# Shaping a minibinder against an actinomycete transcriptional regulator

The starting design is a 66-residue, three-helix minibinder. Its second helix lies across the target, a transcriptional regulator from Actinomycetes, and its third helix adds contacts alongside. No experiment stands behind what follows: structures and binding outcomes alike are predictions.

Target sequence: MVLKRRQTYRDTLREIAAGDYGLITLRDAEALGVPAVEVRKLASRGFLERVGHGLYRDPTIPPSDMDQFAWAARAVGDDAYLMGESVLAMHNLGFVNPARITVGTPRRVWRALPAVIHAVTRKLPPDALTVEEGVAQTTIYQALIDCLPTVMTSRLRDAVTEAGRRGLLTKREQSALRARISRRSTEMTR

Starting binder: ETKFEEALKEFFEELRKDGPPSVAKALQAYKKFRIKYGGFFSEEEREKLKKELQKFLKEIREEKKR

Here is the predicted structure of the unmutated complex.
């Protein structure tokens, strides 16, 4: 019986890791019926690597180009989400290459974070948030709204067009974004 | 509808999406639930959803014995 429970725990942790770029949080493990002590035991035995506060990685999961985004969101917290140019960069939209990974969180983070992470305390309504490619993030629409103050007009237009082509924005969303981009450009030339 | 009822509806819709339910779908649905709604629920409500998720995983594992 104890052996069967450990096998079930390991199977659950593999499923979590497979769906999250090898990442396992203690909170997710506990929510799915795996005690935190079992995760820590696996880490102490070398089966998992600790990569943040309450955050582990299964090294048997192959690397992905998405690893940095997935890790950054999880490193900030269980309620954190990728936002802004980092959402665009993750989806290869608008040819953006931000120096830091911007992560929103509804609650202030009091612990130190790696310098590559730019954490922003920000609460968003549920319809602005989603999980895409296994990474918690804002919707593409919200990310483009968030980028209006800082990203070049041509890059925003390219991102809207390409996101529309991929079916990542509704026709209404595309029209709304193009109108806002044009209004910004008109105001800048006045 | 309450925020919890909306989250439950979305959770079960995600479970049924694109074919039969699976552990992978359950994890995806739970991840979406937490990011969209987790900050709005009482501890009792969060425990209820967690119990439903664990029950679903148990059912899937029992079906695999076939």
């Amino acid at each position: 019986m104890v052996l069967k429970r450990r096998q079930t725990y390991r199977d659950t942790l593999r499923e979590i890791a497979a769906g999250d770029y090898g990442l396992i949080t203690l909170r997710d493990a506990e929510a799915l019926g795996v005690p935190a002590v079992e995760v820590r035991k696996l880490a102490s035995r070398g089966f998992l690597e600790r990569v943040g506060h309450g955050l582990y990685r299964d090294p048997t999961i192959p690397p992905s180009d998405m690893d940095q985004f997935a890790w950054a969101a999880r490193a900030v917290g269980d309620d954190a989400y990728l936002m802004g140019e980092s959402v665009l960069a993750m989806h290869n939209l608008g040819f953006v290459n931000p120096a830091r990974i911007t992560v929103g969180t509804p609650r202030r983070v009091w612990r130190a974070l790696p310098a590559v992470i730019h954490a922003v305390t920000r609460k968003l309504p549920p319809d602005a948030l989603t999980v895409e490619e296994g990474v918690a993030q804002t919707t593409i629409y919200q990310a483009l709204i968030d980028c209006l103050p800082t990203v070049m007009t041509s890059r925003l237009r390219d991102a809207v067009t390409e996101a529309g082509r991929r079916g990542l924005l509704t026709k209404r969303e595309q029209s709304a974004l193009r109108a806002r981009i044009s209004r910004r450009s008109t105001e800048m030339t006045r | 509808e309450t925020k919890f009822e909306e989250a439950l509806k979305e959770f079960f819709e995600e479970l049924r999406k694109d074919g039969p339910p699976s552990v992978a779908k359950a994890l995806q649905a739970y991840k979406k639930f937490r990011i969209k709604y987790g900050g709005f629920f009482s501890e009792e409500e969060r425990e209820k959803l967690k119990k439903e998720l664990q029950k679903f995983l148990k059912e899937i594992r029992e079906e695999k014995k076939r």

The binder's L27 rests on the target's I16 and L32, its I35 on the target's D79 and A136, and its K36, Y37 and F40 around the target's P126. Each candidate is made from the running best, initially this design, and compared with it. Changes are always to the binder, and target residues are labelled as such.

## The binder's two ends

Binding after a change of E to M at position 1 is predicted to stay about the same. Neither side chain holds a steady contact with the target, and the change is not kept.

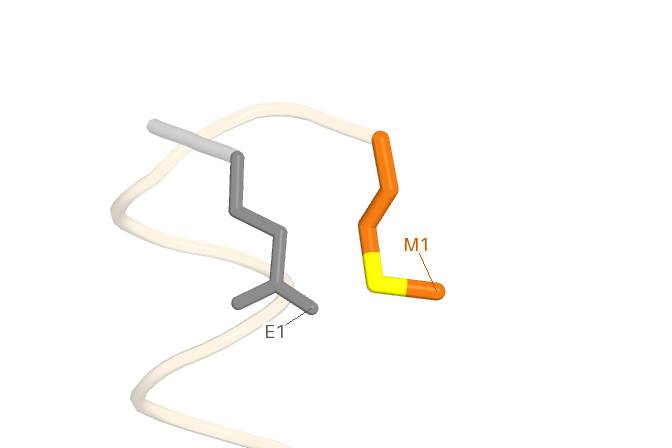
E1M, with the old binder laid onto the new pose and no target residue near enough to draw; close-ups show old side chains gray, new ones orange and target residues blue. Dashes in these pictures mark polar contacts in a single prediction; the text counts only contacts that most of the models share.

With R to F at position 61 installed, the model gives a roughly equivalent binder. Arginine, on helix 3, touches the target's T8 and hydrogen-bonds to its T12, while phenylalanine leans on the target's Q7. That hydrogen bond seems dispensable, though R61 stays.

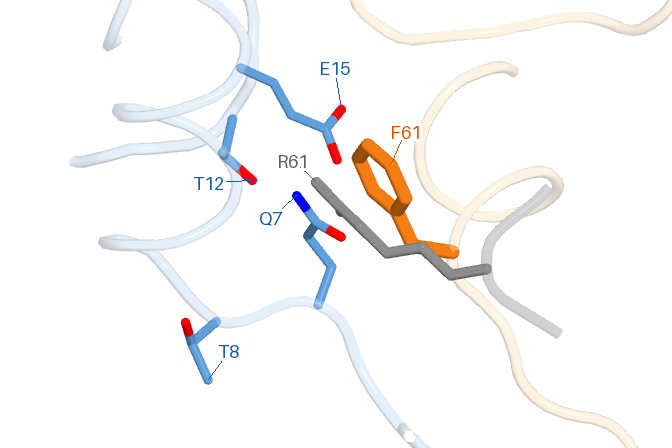
R61F near the target's Q7, T8, T12 and E15.

## The contact face of helix 2

The next candidate combines K to Q at position 3, K to E at position 31 and I to R at position 35. Per the model, binding moves downward, and no reliable pose emerges. K3 has no steady contact, but K31 forms a salt bridge with the target's D20, which glutamate cannot do, and arginine puts a charge where I35 packs. The effects cannot be separated, and all three changes are dropped.

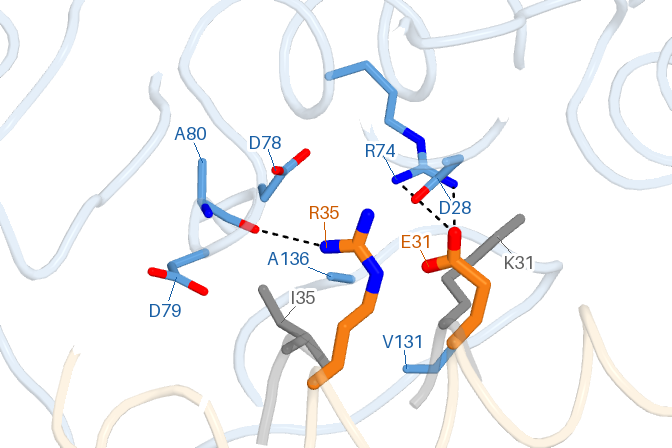
I35R and K31E among the target's D28, R74, D78, D79, A80, V131 and A136.

Once I to K at position 35 is in the sequence alone, predicted affinity is much lower, again without a trustworthy pose. The target's acidic D79 might seem to invite lysine, but the contact with its A136 suggests a site that needs nonpolar packing. I35 stays.

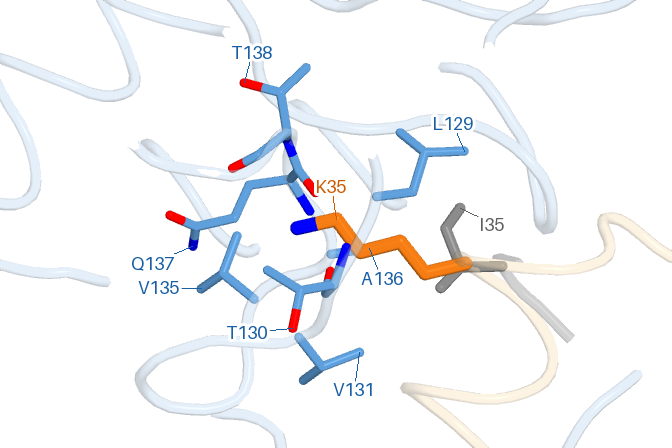
I35K, laid onto the earlier design's pose, near the target's L129, T130, V131 and A136.

Following A to L at position 24, the target is expected to be bound about as well as by the running best. Alanine grazes the target's E15, and leucine only brushes that residue and the target's G19. The extra bulk finds little to grip and is not kept.

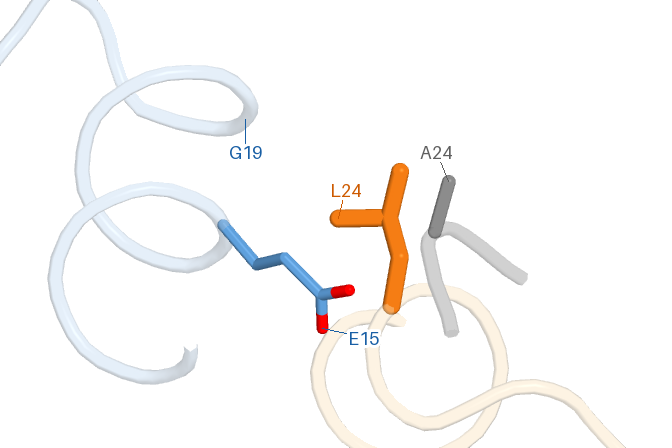
A24L beside the target's E15 and G19.

For the variant with L to F at position 27, we'd expect much stronger binding than the running best's. Phenylalanine keeps leucine's contacts with the target's I16 and L32 and also reaches its D28. The broad ring probably fills this largely hydrophobic patch more completely. This becomes the running best.

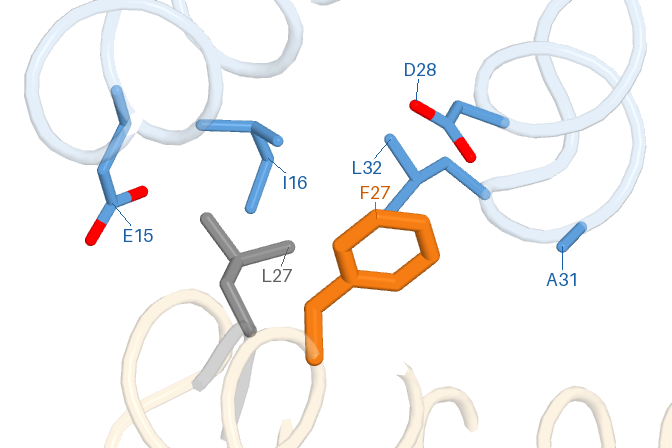
L27F with the target's E15, I16, D28, A31 and L32.

## Helix 2 and the target's loops

Binding after A to Y at position 24, R to Q at position 34 and F to Y at position 40 is predicted to improve. Y24 lies against the target's A18 and G19 rather than its E15. Q34 gives up a salt bridge with the target's D28 but hydrogen-bonds to its D78 and removes a positive charge near its R74. Y40 retains packing on the target's P125 and P126 and adds a hydrogen bond to the backbone of its L124. Any of these could help, and all three are carried forward.

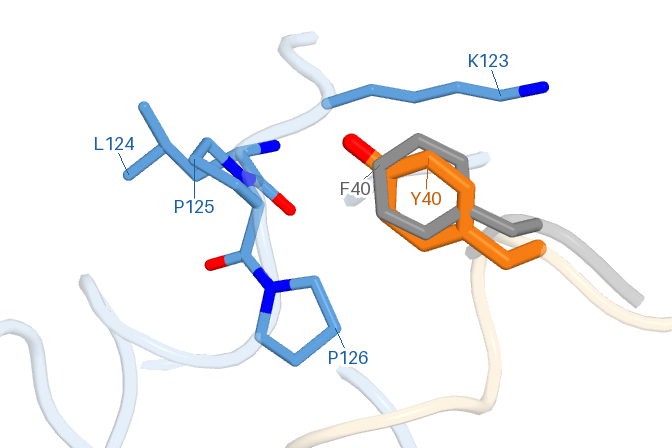
F40Y beside the target's K123, L124, P125 and P126.

With G to D at position 38 and Y to F at position 40 installed, the model gives a far inferior binder. D38 gains a salt bridge with the target's R27 but lacks glycine's backbone hydrogen bond to the target's R107. F40 loses the bond to the target's L124 and touches only its P126. The new charge pair apparently cannot offset these losses, and both changes are discarded.

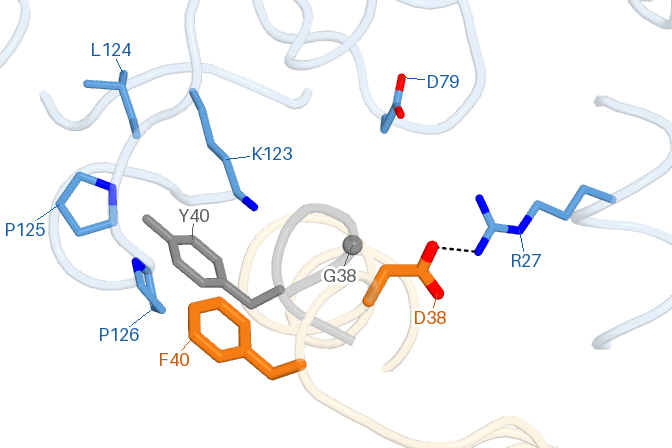
Y40F and G38D with the target's R27, D79 and K123 through P126.

Per the model, Y to F at position 30 moves binding downward. Tyrosine rests on the target's A31, whereas phenylalanine holds no steady contact. No hydrogen bond is seen for the hydroxyl, so why it matters is unclear. Y30 stays.

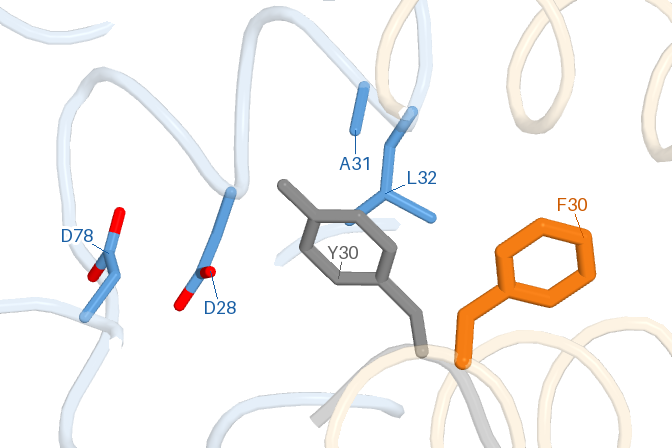
Y30F near the target's D28, A31, L32 and D78.

Once K to R at position 32 and Y to R at position 40 are in the sequence, computed affinity is essentially unchanged. R32 keeps little of lysine's contact with the target's V131. R40 touches the target's P126 but loses the hydrogen bond to its L124, so that bond appears not to be essential. Neither change is kept.

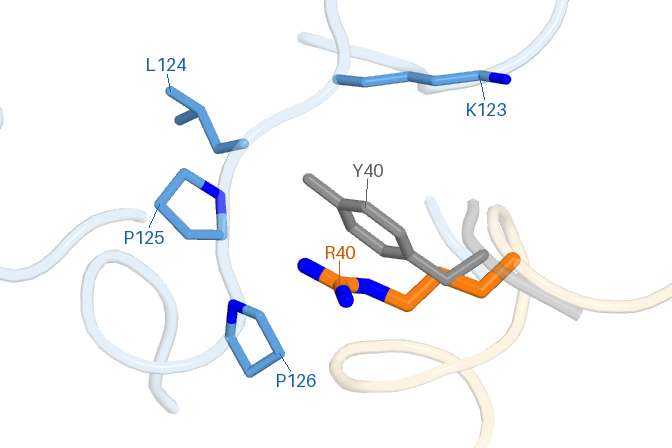
R in place of Y at position 40, beside the target's K123, L124, P125 and P126.

## Helix 3 and neighboring positions

Following Q to K at position 28 and L to F at position 53, the target is predicted to be bound better than by the running best. K28 gives up glutamine's hydrogen bond to the backbone of the target's G19. F53 settles onto the target's A31, which leucine only skims, and the binder's K31 gains a salt bridge with the target's D28. Better packing and charge pairing are plausible reasons, but neither change is tested alone. This candidate takes over as the running best.

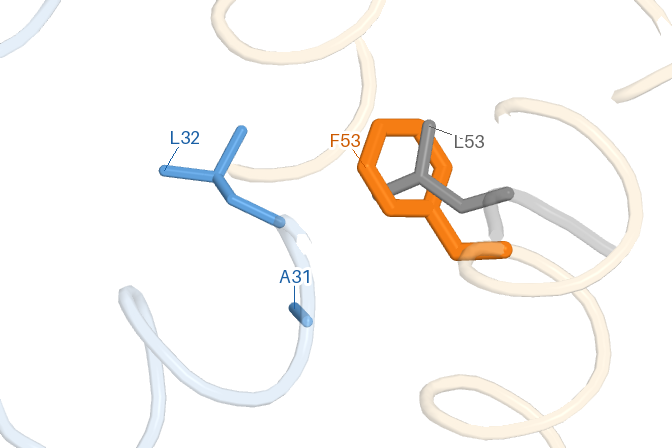
L53F beside the target's A31 and L32.

For the variant with L to V at position 15 and F to V at position 56, we'd expect binding on par with the running best's. Neither position engages the target steadily before or after, and the smaller side chains are not adopted.

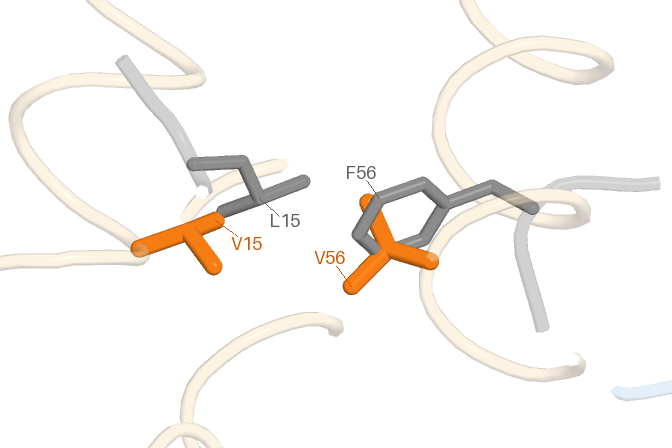
L15V and F56V, with no target residue close enough to draw.

## The target-facing side chains of helix 2

Binding after F to L at position 27 is predicted to weaken. Leucine still touches the target's I16 and L32 but not its D28, and the binder's K31 loses a salt bridge with the target's D78 while gaining one with its D20. This reversal supports the idea that the ring fills the site better, so F27 stays.

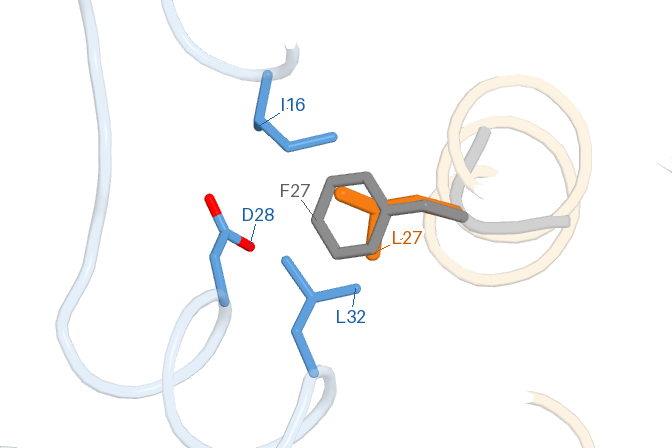
F27L with the target's I16, D28 and L32.

With F to W at position 27 and K to E at position 28 installed, the model gives an inferior binder. Tryptophan touches the same target residues as phenylalanine, E28 loses lysine's faint contact with the target's G19, and the binder's K31 again loses its bridge to the target's D78. The ring may be too large, or glutamate may suit this acidic neighborhood poorly. Both are dropped.

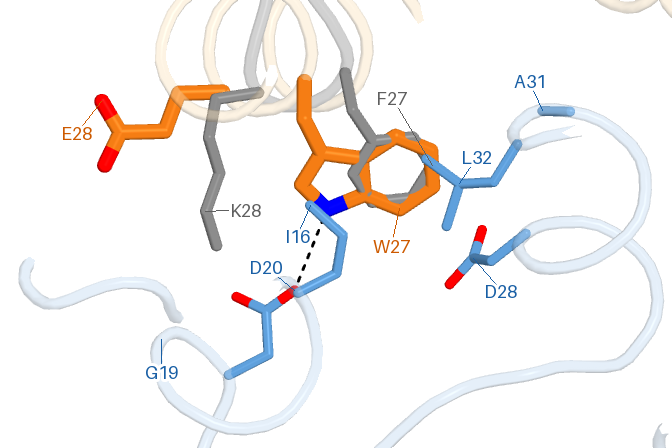
F27W and K28E near the target's I16, G19, D20, D28, A31 and L32.

Per the model, I to L at position 35 with K to R at position 51 moves binding neither up nor down. Leucine keeps the target's A136 and trades its D79 for its Y81, L129 and T130, while position 51 makes no steady contact either way. Position 35 thus seems to accept another aliphatic side chain, though neither change is kept.

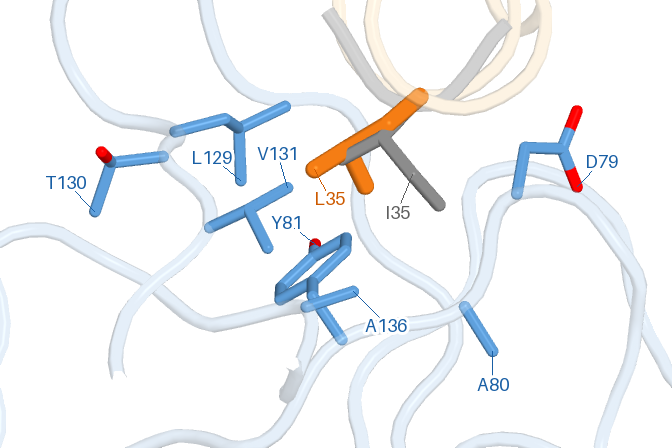
I35L among the target's D79, Y81, L129, T130 and A136.

Once Y to N at position 24 and G to M at position 38 are in the sequence, predicted affinity is lower. N24 touches the target's I16 instead of its G19. M38 reaches the target's D79 but, like aspartate earlier, lacks the backbone hydrogen bond to its R107. This points toward glycine, although position 38 is never changed alone. Both changes are discarded.

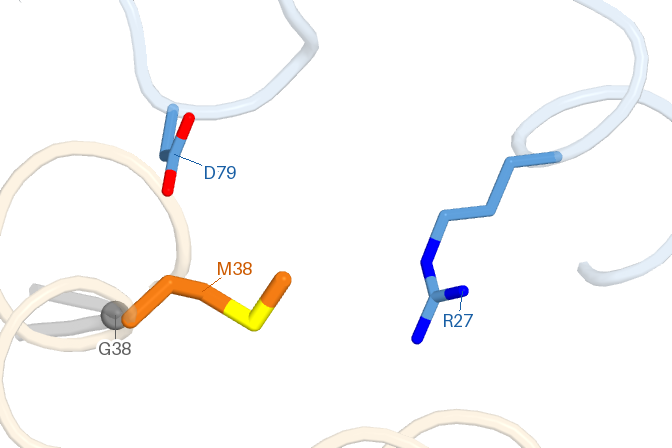
G38M beside the target's R27 and D79.

## What this target wants

The overall best carries Y24, F27, K28, Q34, Y40 and F53. It has a confidently modelled interface and is predicted to bind far better than the starting design.

Final binder: ETKFEEALKEFFEELRKDGPPSVYKAFKAYKKFQIKYGGYFSEEEREKLKKEFQKFLKEIREEKKR

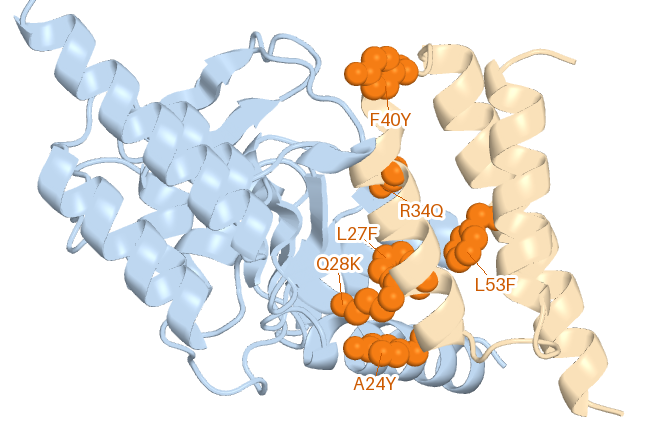
The final complex, with the target pale blue, the binder pale orange and side chains that differ from the start as orange spheres.

The predictions most clearly favor phenylalanine at binder position 27, against the target's I16, D28 and L32, with isoleucine or leucine at position 35 and tyrosine at position 30. The binder's K31 pairs with the target's D28 and D78, while its K36, G38 and Y40 hydrogen-bond to the target's loops. Y24, K28, Q34, Y40 and F53 are favored only as parts of combinations.

The predictions argue against a positive charge at position 35, shrinking F27 to leucine and removing Y30's hydroxyl. Less certainly, they disfavor replacing G38, enlarging F27 to tryptophan and putting glutamate at position 28 or 31.